Minibinder variants against an Artemisia annua RWP-RK domain-containing protein

The starting design is a 63-residue minibinder that lays its fourth helix across the target, an RWP-RK domain-containing protein from Artemisia annua, possibly represented here by a single domain. All structures and effects on binding are computational predictions, not experimental measurements.

Target sequence: MEYSKRTIKQYFHMPIKQAAKELNVGIATLTCNCRNVGIHRWPYRKLKSIQTLIDYLQVENGGAQPEKNKREILKELKEEKRQMEENPNIQLAITTRQFSQCHFKAMYEK

Starting binder: PEEEREIMDALAIRGSMLSEDEMYEFVRFLRERGINYPEDVARLSPLGLFNLFYEFRKAKAQQ

Predicted complex (target, then binder):
């Protein structure tokens, strides 16, 4: 069974192993299918990193300056998510990785 | 120099993707905005720190 890129894109929000299970195919089959339609890297972890930051910005009320740039940053993250869903082979933006560092370190370090 | 190093060390704890040269520029950018000591950096929320990175990059892009 071979799926279109449009169909496969609907499963990018989950790990590839789970997507294969939901599509009723083996992981090797889905991996080959992805390669055939131009998907060389499954984007789940990258999309999750972006979504984690989006979720943080939408609920964060804590900063001393919840800022003039918050709306712009949120807009840029949502656009990056859209671009990643369209082309899962791209890398996270440097700024997104930088923001993840700020967020991750603060949440998991003492 | 030593003051800048102390701020850079605090930034390293918070995580940064800047080169060493960019880090010195960023530290000076922070000092212009009243962030002069490591504890000032430690008090910033993740959004607050990233907003400063965001403004720094915008200022550099306008050069």
């Amino acid at each position: 069974m071979e799926y279109s890129k449009r169909t496969i894109k609907q499963y990018f929000h989950m790990p590839i192993k789970q997507a294969a299970k939901e599509l009723n195919v083996g992981i090797a089959t889905l991996t080959c299918n992805c390669r055939n339609v131009g998907i060389h890297r499954w984007p789940y972890r990258k999309l999750k990193s972006i979504q984690t930051l989006i979720d943080y910005l939408q609920v964060e009320n804590g900063g001393a300056q919840p800022e003039k740039n918050k709306r712009e940053i949120l807009k840029e993250l949502k656009e990056e998510k859209r671009q990643m869903e369209e082309n899962p082979n791209i890398q996270l933006a440097i700024t997104t990785r930088q923001f993840s560092q700020c967020h991750f370190k603060a949440m998991y370090e003492k | 120099p030593e003051e800048e190093r102390e701020i850079m060390d605090a930034l390293a704890i918070r995580g940064s993707m800047l080169s060493e040269d960019e880090m010195y520029e960023f530290v000076r950018f922070l000092r212009e905005r009243g962030i002069n000591y490591p504890e000032d950096v430690a008090r910033l929320s993740p959004l607050g720190l990233f907003n400063l990175f965001y403004e720094f990059r915008k200022a550099k892009a306008q050069q």

At the start of helix 4, binder Pro46 and Leu47 rest on target Tyr56. In the middle, binder Leu49, Phe50 and Phe53 cover a patch that includes target Ile73, Phe99 and Cys102. Binder Asn51, Tyr54, Glu55 and Lys58 face a polar stretch running from target Glu67 to Glu76, while binder Arg57 and the loop residue Met17 meet target Gln98.

1. Threonine in place of Ser16 and lysine in place of Phe50 together score far below the starting design. The variant has no reliable docked model. Ser16, in a loop, only grazes target Gln98, but Phe50 packs against target Ile73, Thr95, Gln98 and Phe99. The cost of burying a charge in this largely nonpolar patch is the likelier explanation.

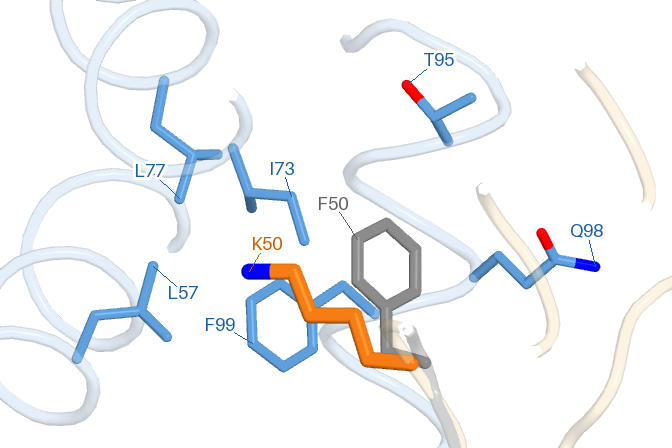
Lysine in place of Phe50, overlaid on the earlier pose near target Ile73 and Phe99, with the old side chain gray, the new one orange and target residues blue. Here and below, any dashes link polar atoms that lie close in one sampled model; the text counts only contacts that most of the models share.

2. Glutamine in place of Leu18, leucine in place of Ser45 and asparagine in place of Arg57 are predicted to be harmful as a set. The binder's placement becomes uncertain. The two loop residues originally just brush the target, whereas Arg57 lies against target Thr95 and hydrogen-bonds to Gln98. Asparagine may be too short to span that distance.

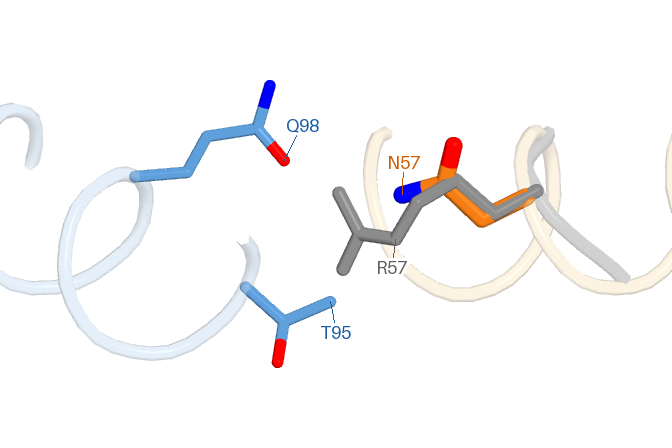
Asparagine in place of Arg57, overlaid on the earlier pose beside target Thr95 and Gln98.

3. With threonine in place of Met17, alanine in place of Leu47 and leucine in place of Phe50, the variant scores below the starting design. No dependable pose emerges. Met17 normally covers target Arg97, Gln98 and Gln101, and Leu47 covers target Tyr56, Leu57 and Lys70. All three side chains shrink, which plausibly leaves too little packing surface.

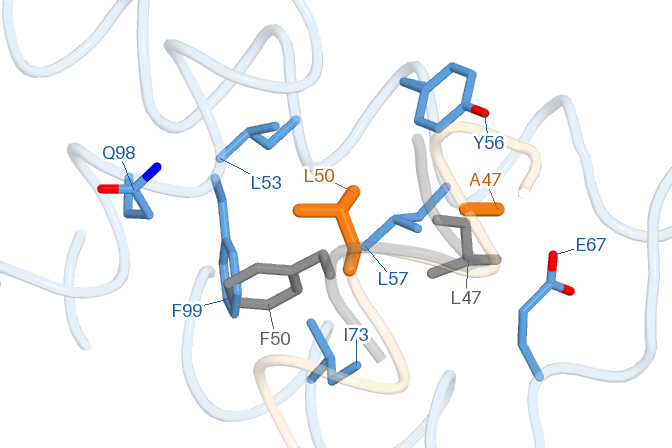
Alanine in place of Leu47 and leucine in place of Phe50, with target Tyr56, Leu57, Ile73 and Phe99.

4. Phenylalanine in place of Ile13, serine in place of Gly15 and leucine in place of Phe53 are jointly predicted to be deleterious. The complex cannot be modelled with confidence. Ile13 in helix 1 and Gly15 in the next loop lie at the fringe, near target Lys105. Phe53 packs on target Gln98 and Cys102, and leucine may cover them less well than a flat ring.

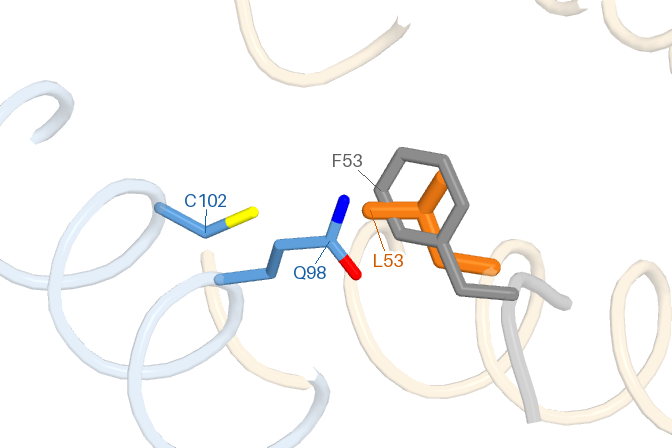
Leucine in place of Phe53, next to target Gln98 and Cys102.

5. The variant with phenylalanine in place of Leu47 and glutamine in place of Asn51 scores below the starting design. Its docking is unresolved. Leu47 makes a backbone hydrogen bond to target Tyr56 in addition to its packing, and Asn51 hydrogen-bonds to target Asn69. Both new side chains keep the general chemistry but are larger, suggesting limited room here.

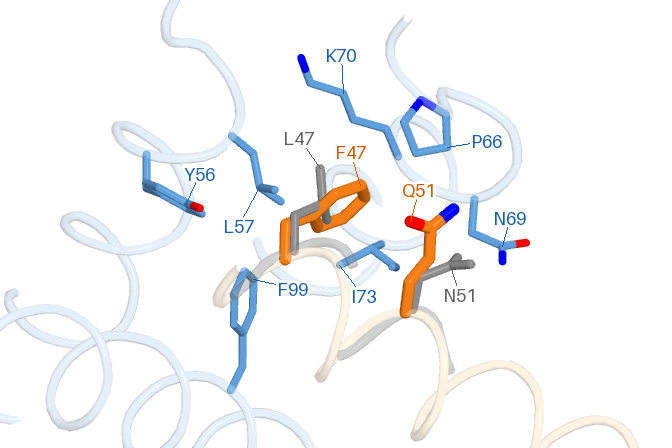
Phenylalanine in place of Leu47 and glutamine in place of Asn51, near target Tyr56, Leu57, Asn69 and Lys70.

6. Asparagine in place of Asp9, leucine in place of Met17 and methionine in place of Phe50 score far above the starting design, and all three are carried forward. Position 9, in helix 1, stays clear of the target, and Leu17 keeps the partners of Met17. Met50 retains target Phe99 but trades Ile73, Thr95 and Gln98 for Tyr56 and His103. Its flexible chain may fit the patch better than a rigid ring, although its contribution is not isolated. The gain comes despite binder Pro46 losing target His103 and binder Arg57 losing its hydrogen bond to target Gln98.

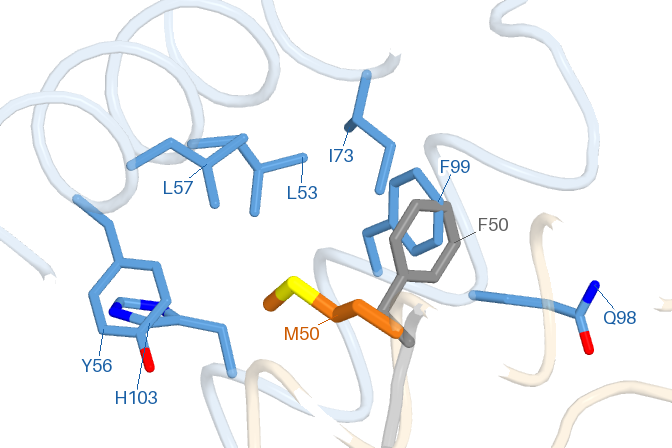
Methionine in place of Phe50, among target Tyr56, Ile73, Phe99 and His103.

7. Phenylalanine in place of Tyr37 with leucine in place of Met50 is predicted to be very harmful relative to the best design so far. Loop position 37 has no lasting target contact either way. Leu50 touches target Ile73 and Phe99 but not Tyr56 or His103, so its branched side chain may lack the reach of methionine. Binder Leu47 also loses target Lys70, and binder Phe53 loses target Cys102. A new backbone hydrogen bond from binder Ile13 to target Lys105 does not compensate.

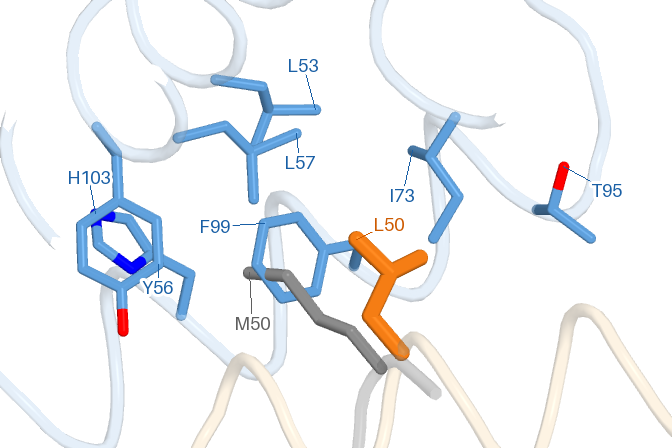
Leucine in place of Met50, with target Tyr56, Ile73, Phe99 and His103.

8. Aspartate in place of Ser16, phenylalanine in place of Tyr54 and arginine in place of Glu55 score far below the best design so far. The prediction does not settle on a pose. In the best design so far, Tyr54 hydrogen-bonds to target Glu72 and Glu76, and Glu55 to target Asn69. Losing the tyrosine hydroxyl and reversing the adjacent charge could each disrupt this network, while position 16 is peripheral.

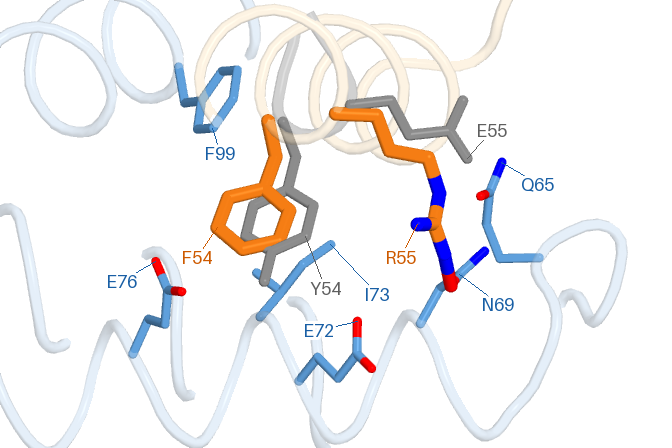
Phenylalanine in place of Tyr54 and arginine in place of Glu55, facing target Asn69, Glu72 and Glu76.

9. Phenylalanine in place of Arg14 and isoleucine in place of Ser16 are predicted to be strongly deleterious together. No trustworthy complex results. Arg14, in helix 1, only skims target Gln101, Cys102 and Lys105, and Ser16 skims Gln98. Such light contacts do not explain the drop, though greasy side chains may suit this polar rim poorly.

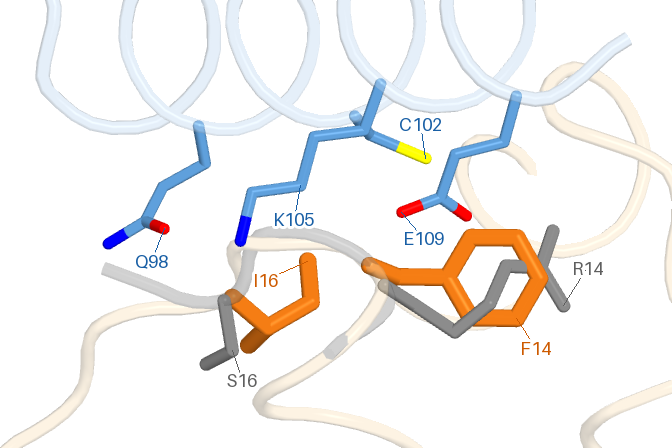
Phenylalanine in place of Arg14 and isoleucine in place of Ser16, near target Gln98, Cys102 and Lys105.

10. A variant carrying lysine in place of Leu49 and glutamine in place of Glu55 scores far below the best design so far. Where it sits is unclear. Leu49 packs on target Cys102, a contact probably ill suited to a charged residue. Glutamine could still hydrogen-bond to target Asn69, but it lacks the negative charge of Glu55.

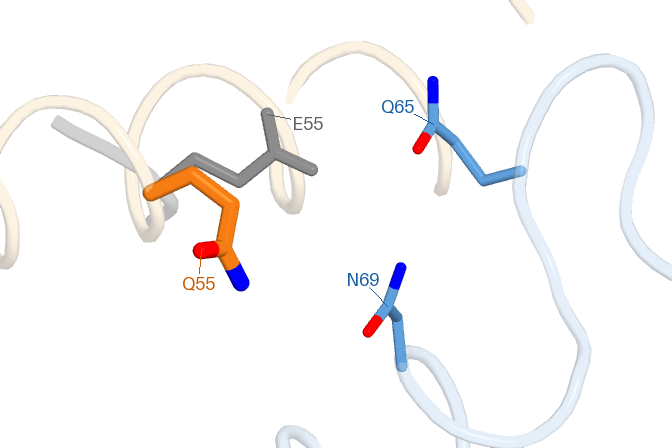
Glutamine in place of Glu55, beside target Gln65 and Asn69.

11. Valine in place of Ile13 and lysine in place of Arg14 are predicted to be harmful. Both remain at the edge of the interface, with Val13 brushing target Glu109 as well as Lys105. Farther away, binder Leu47 loses target Lys70, and binder Tyr54 loses its packing and hydrogen bond with target Glu76. A small shift of the whole binder may be responsible.

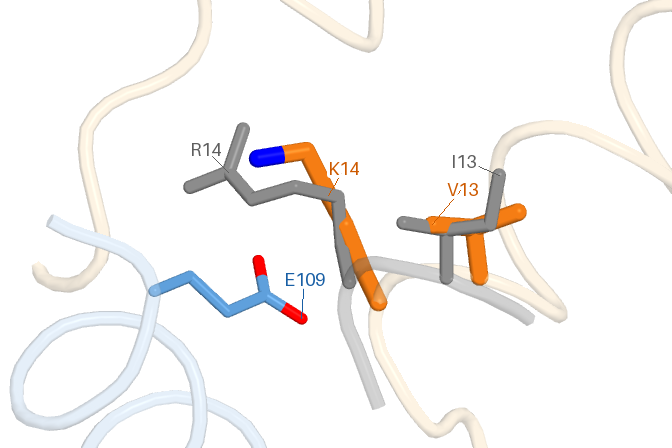
Valine in place of Ile13 and lysine in place of Arg14, with target Glu109.

12. Asparagine in place of Tyr54, leucine in place of Glu55 and arginine in place of Lys58 score far below the best design so far. The binder finds no well-defined position. Asparagine probably cannot reproduce the packing of Tyr54 on target Asn69, Glu72, Ile73 and Glu76, and a leucine side chain cannot hydrogen-bond to Asn69. Lys58, farther along helix 4, has no persistent contact left to lose.

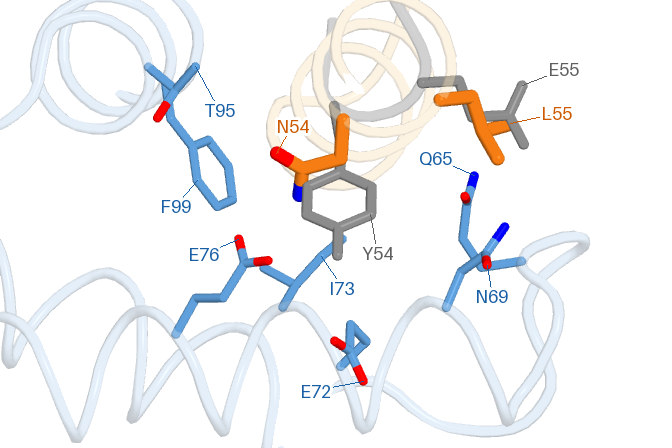
Asparagine in place of Tyr54 and leucine in place of Glu55, opposite target Asn69, Glu72, Ile73 and Glu76.

13. Histidine in place of Arg14, tryptophan in place of Leu49 and aspartate in place of Glu55 are predicted to be highly deleterious in combination. Yet His14 packs on target Lys105, Trp49 keeps target Cys102, and Asp55 retains target Asn69 while adding a salt bridge to Lys68. Binder Phe53 gains target Phe99, and binder Leu47 loses target Lys70. These mostly favorable-looking changes do not account for the result.

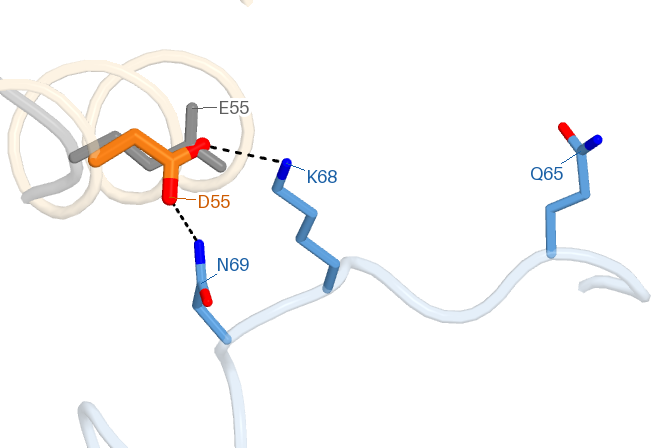
Aspartate in place of Glu55, with target Gln65, Lys68 and Asn69.

14. With valine in place of Phe53 and isoleucine in place of Tyr54, the design scores far below the best so far. Its pose is indeterminate. The two rings together span target Gln98 and Cys102 on one side and Asn69 through Glu76 on the other. Smaller, beta-branched residues likely leave gaps, offer no hydroxyl to the target glutamates and may weaken helix 4.

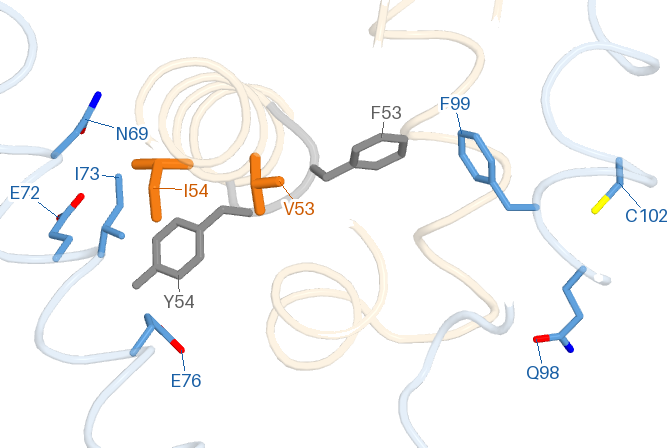
Valine in place of Phe53 and isoleucine in place of Tyr54, near target Ile73, Glu76, Gln98 and Cys102.

15. Phenylalanine in place of Leu18 plus arginine in place of Phe53 is predicted to be very harmful. Docking is again uncertain. Leu18 hardly reaches target Gln98, so the more plausible cause is putting a charged group where the Phe53 ring packs against target Gln98 and Cys102.

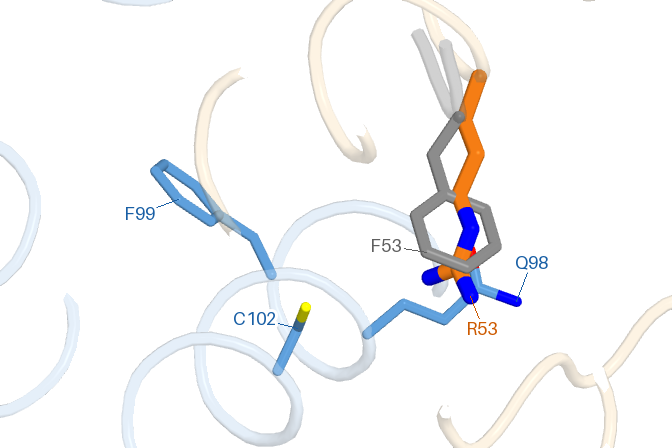
Arginine in place of Phe53, beside target Gln98, Phe99 and Cys102.

16. Glutamine in place of Arg14 and leucine in place of Met50 score far below the best design so far. No convincing arrangement is found. Arg14 is marginal to the interface, whereas Met50 packs on target Tyr56, Phe99 and His103. Leucine at position 50 has now accompanied a loss in three different combinations, which suggests a poor fit without proving it.

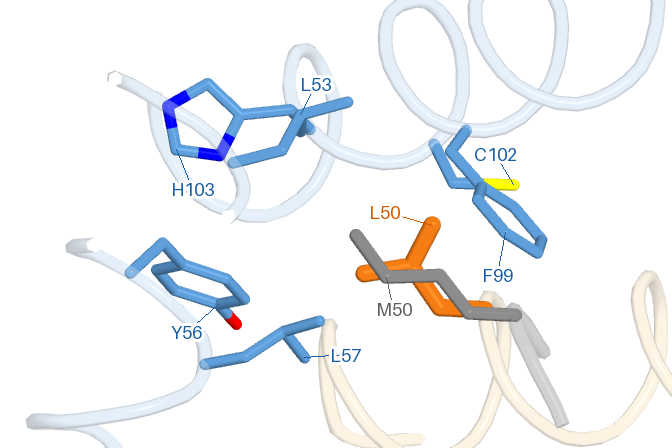
Leucine in place of Met50, near target Tyr56, Phe99 and His103.

17. Alanine in place of Ile13 and arginine in place of Ala42 are predicted to be beneficial, and this variant becomes the best design so far. Ala13 lightly touches target Lys105 and now Glu109, while position 42, in helix 3, has no regular target contact before or after. Val13 made the same light contacts in a lower-scoring variant, so they do not explain the gain.

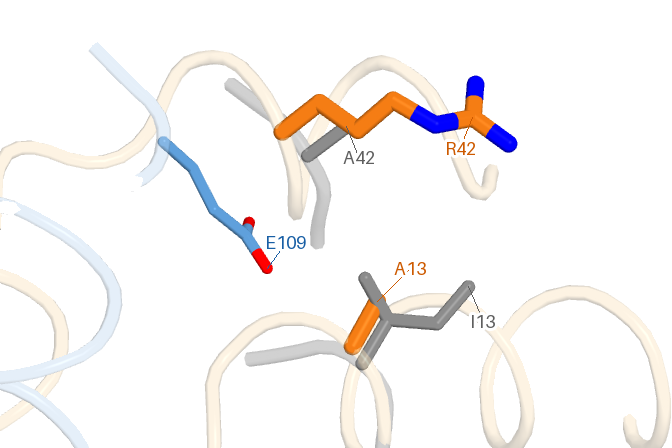
Alanine in place of Ile13 and arginine in place of Ala42, with target Glu109.

18. Arginine in place of Glu3 and alanine in place of Glu22 score above the best design so far and are kept. These positions, in helices 1 and 2, have no stable target contact in either form, but binder Arg57 gains a hydrogen bond to target Thr95. The effect is presumably indirect, perhaps through the binder's less negative charge or its helix packing.

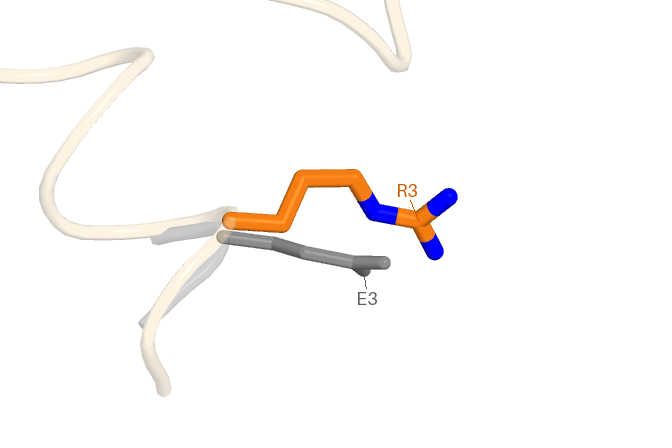
Arginine in place of Glu3, with no target residue near enough to draw.

The best design overall combines the replacements of variants 6, 17 and 18: Arg3, Asn9, Ala13, Leu17, Ala22, Arg42 and Met50. It scores far above the starting design, and its interface is predicted with confidence.

Final binder: PEREREIMNALAARGSLLSEDAMYEFVRFLRERGINYPEDVRRLSPLGLMNLFYEFRKAKAQQ

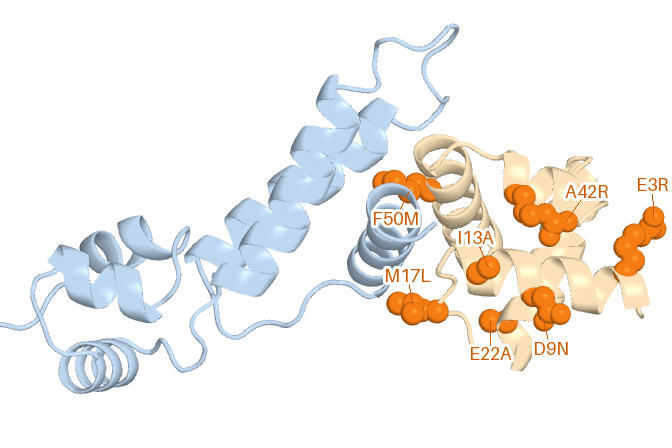
The whole final complex, with the target pale blue, the binder pale orange and side chains that differ from the start as orange spheres.

The predictions favor an interface carried by helix 4, with a nonpolar center and a polar flank. In the center, they favor flexible methionine at binder position 50, which ends up against target Leu57 and Phe99. Around it, Pro46 and Leu47 hold the target Tyr56 region, and Leu49 and the Phe53 ring cover target Cys102. Binder Leu17 adds packing on target Arg97, Gln98 and Gln101.

The flank appears to need hydrogen-bonding side chains of the right length: binder Asn51 and Glu55 for target Asn69, and Tyr54 for target Glu76. Binder Arg57 bonds to target Thr95 and forms a salt bridge with Glu76.

The predictions argue against positive charges at binder positions 49, 50 and 53, leucine at 50, loss of the rings at 53 and 54, and changes to Arg14, Leu47 or Glu55. Since every variant combines replacements, these preferences are inferences. Positions away from the interface are also worth varying, as all three improved variants include one.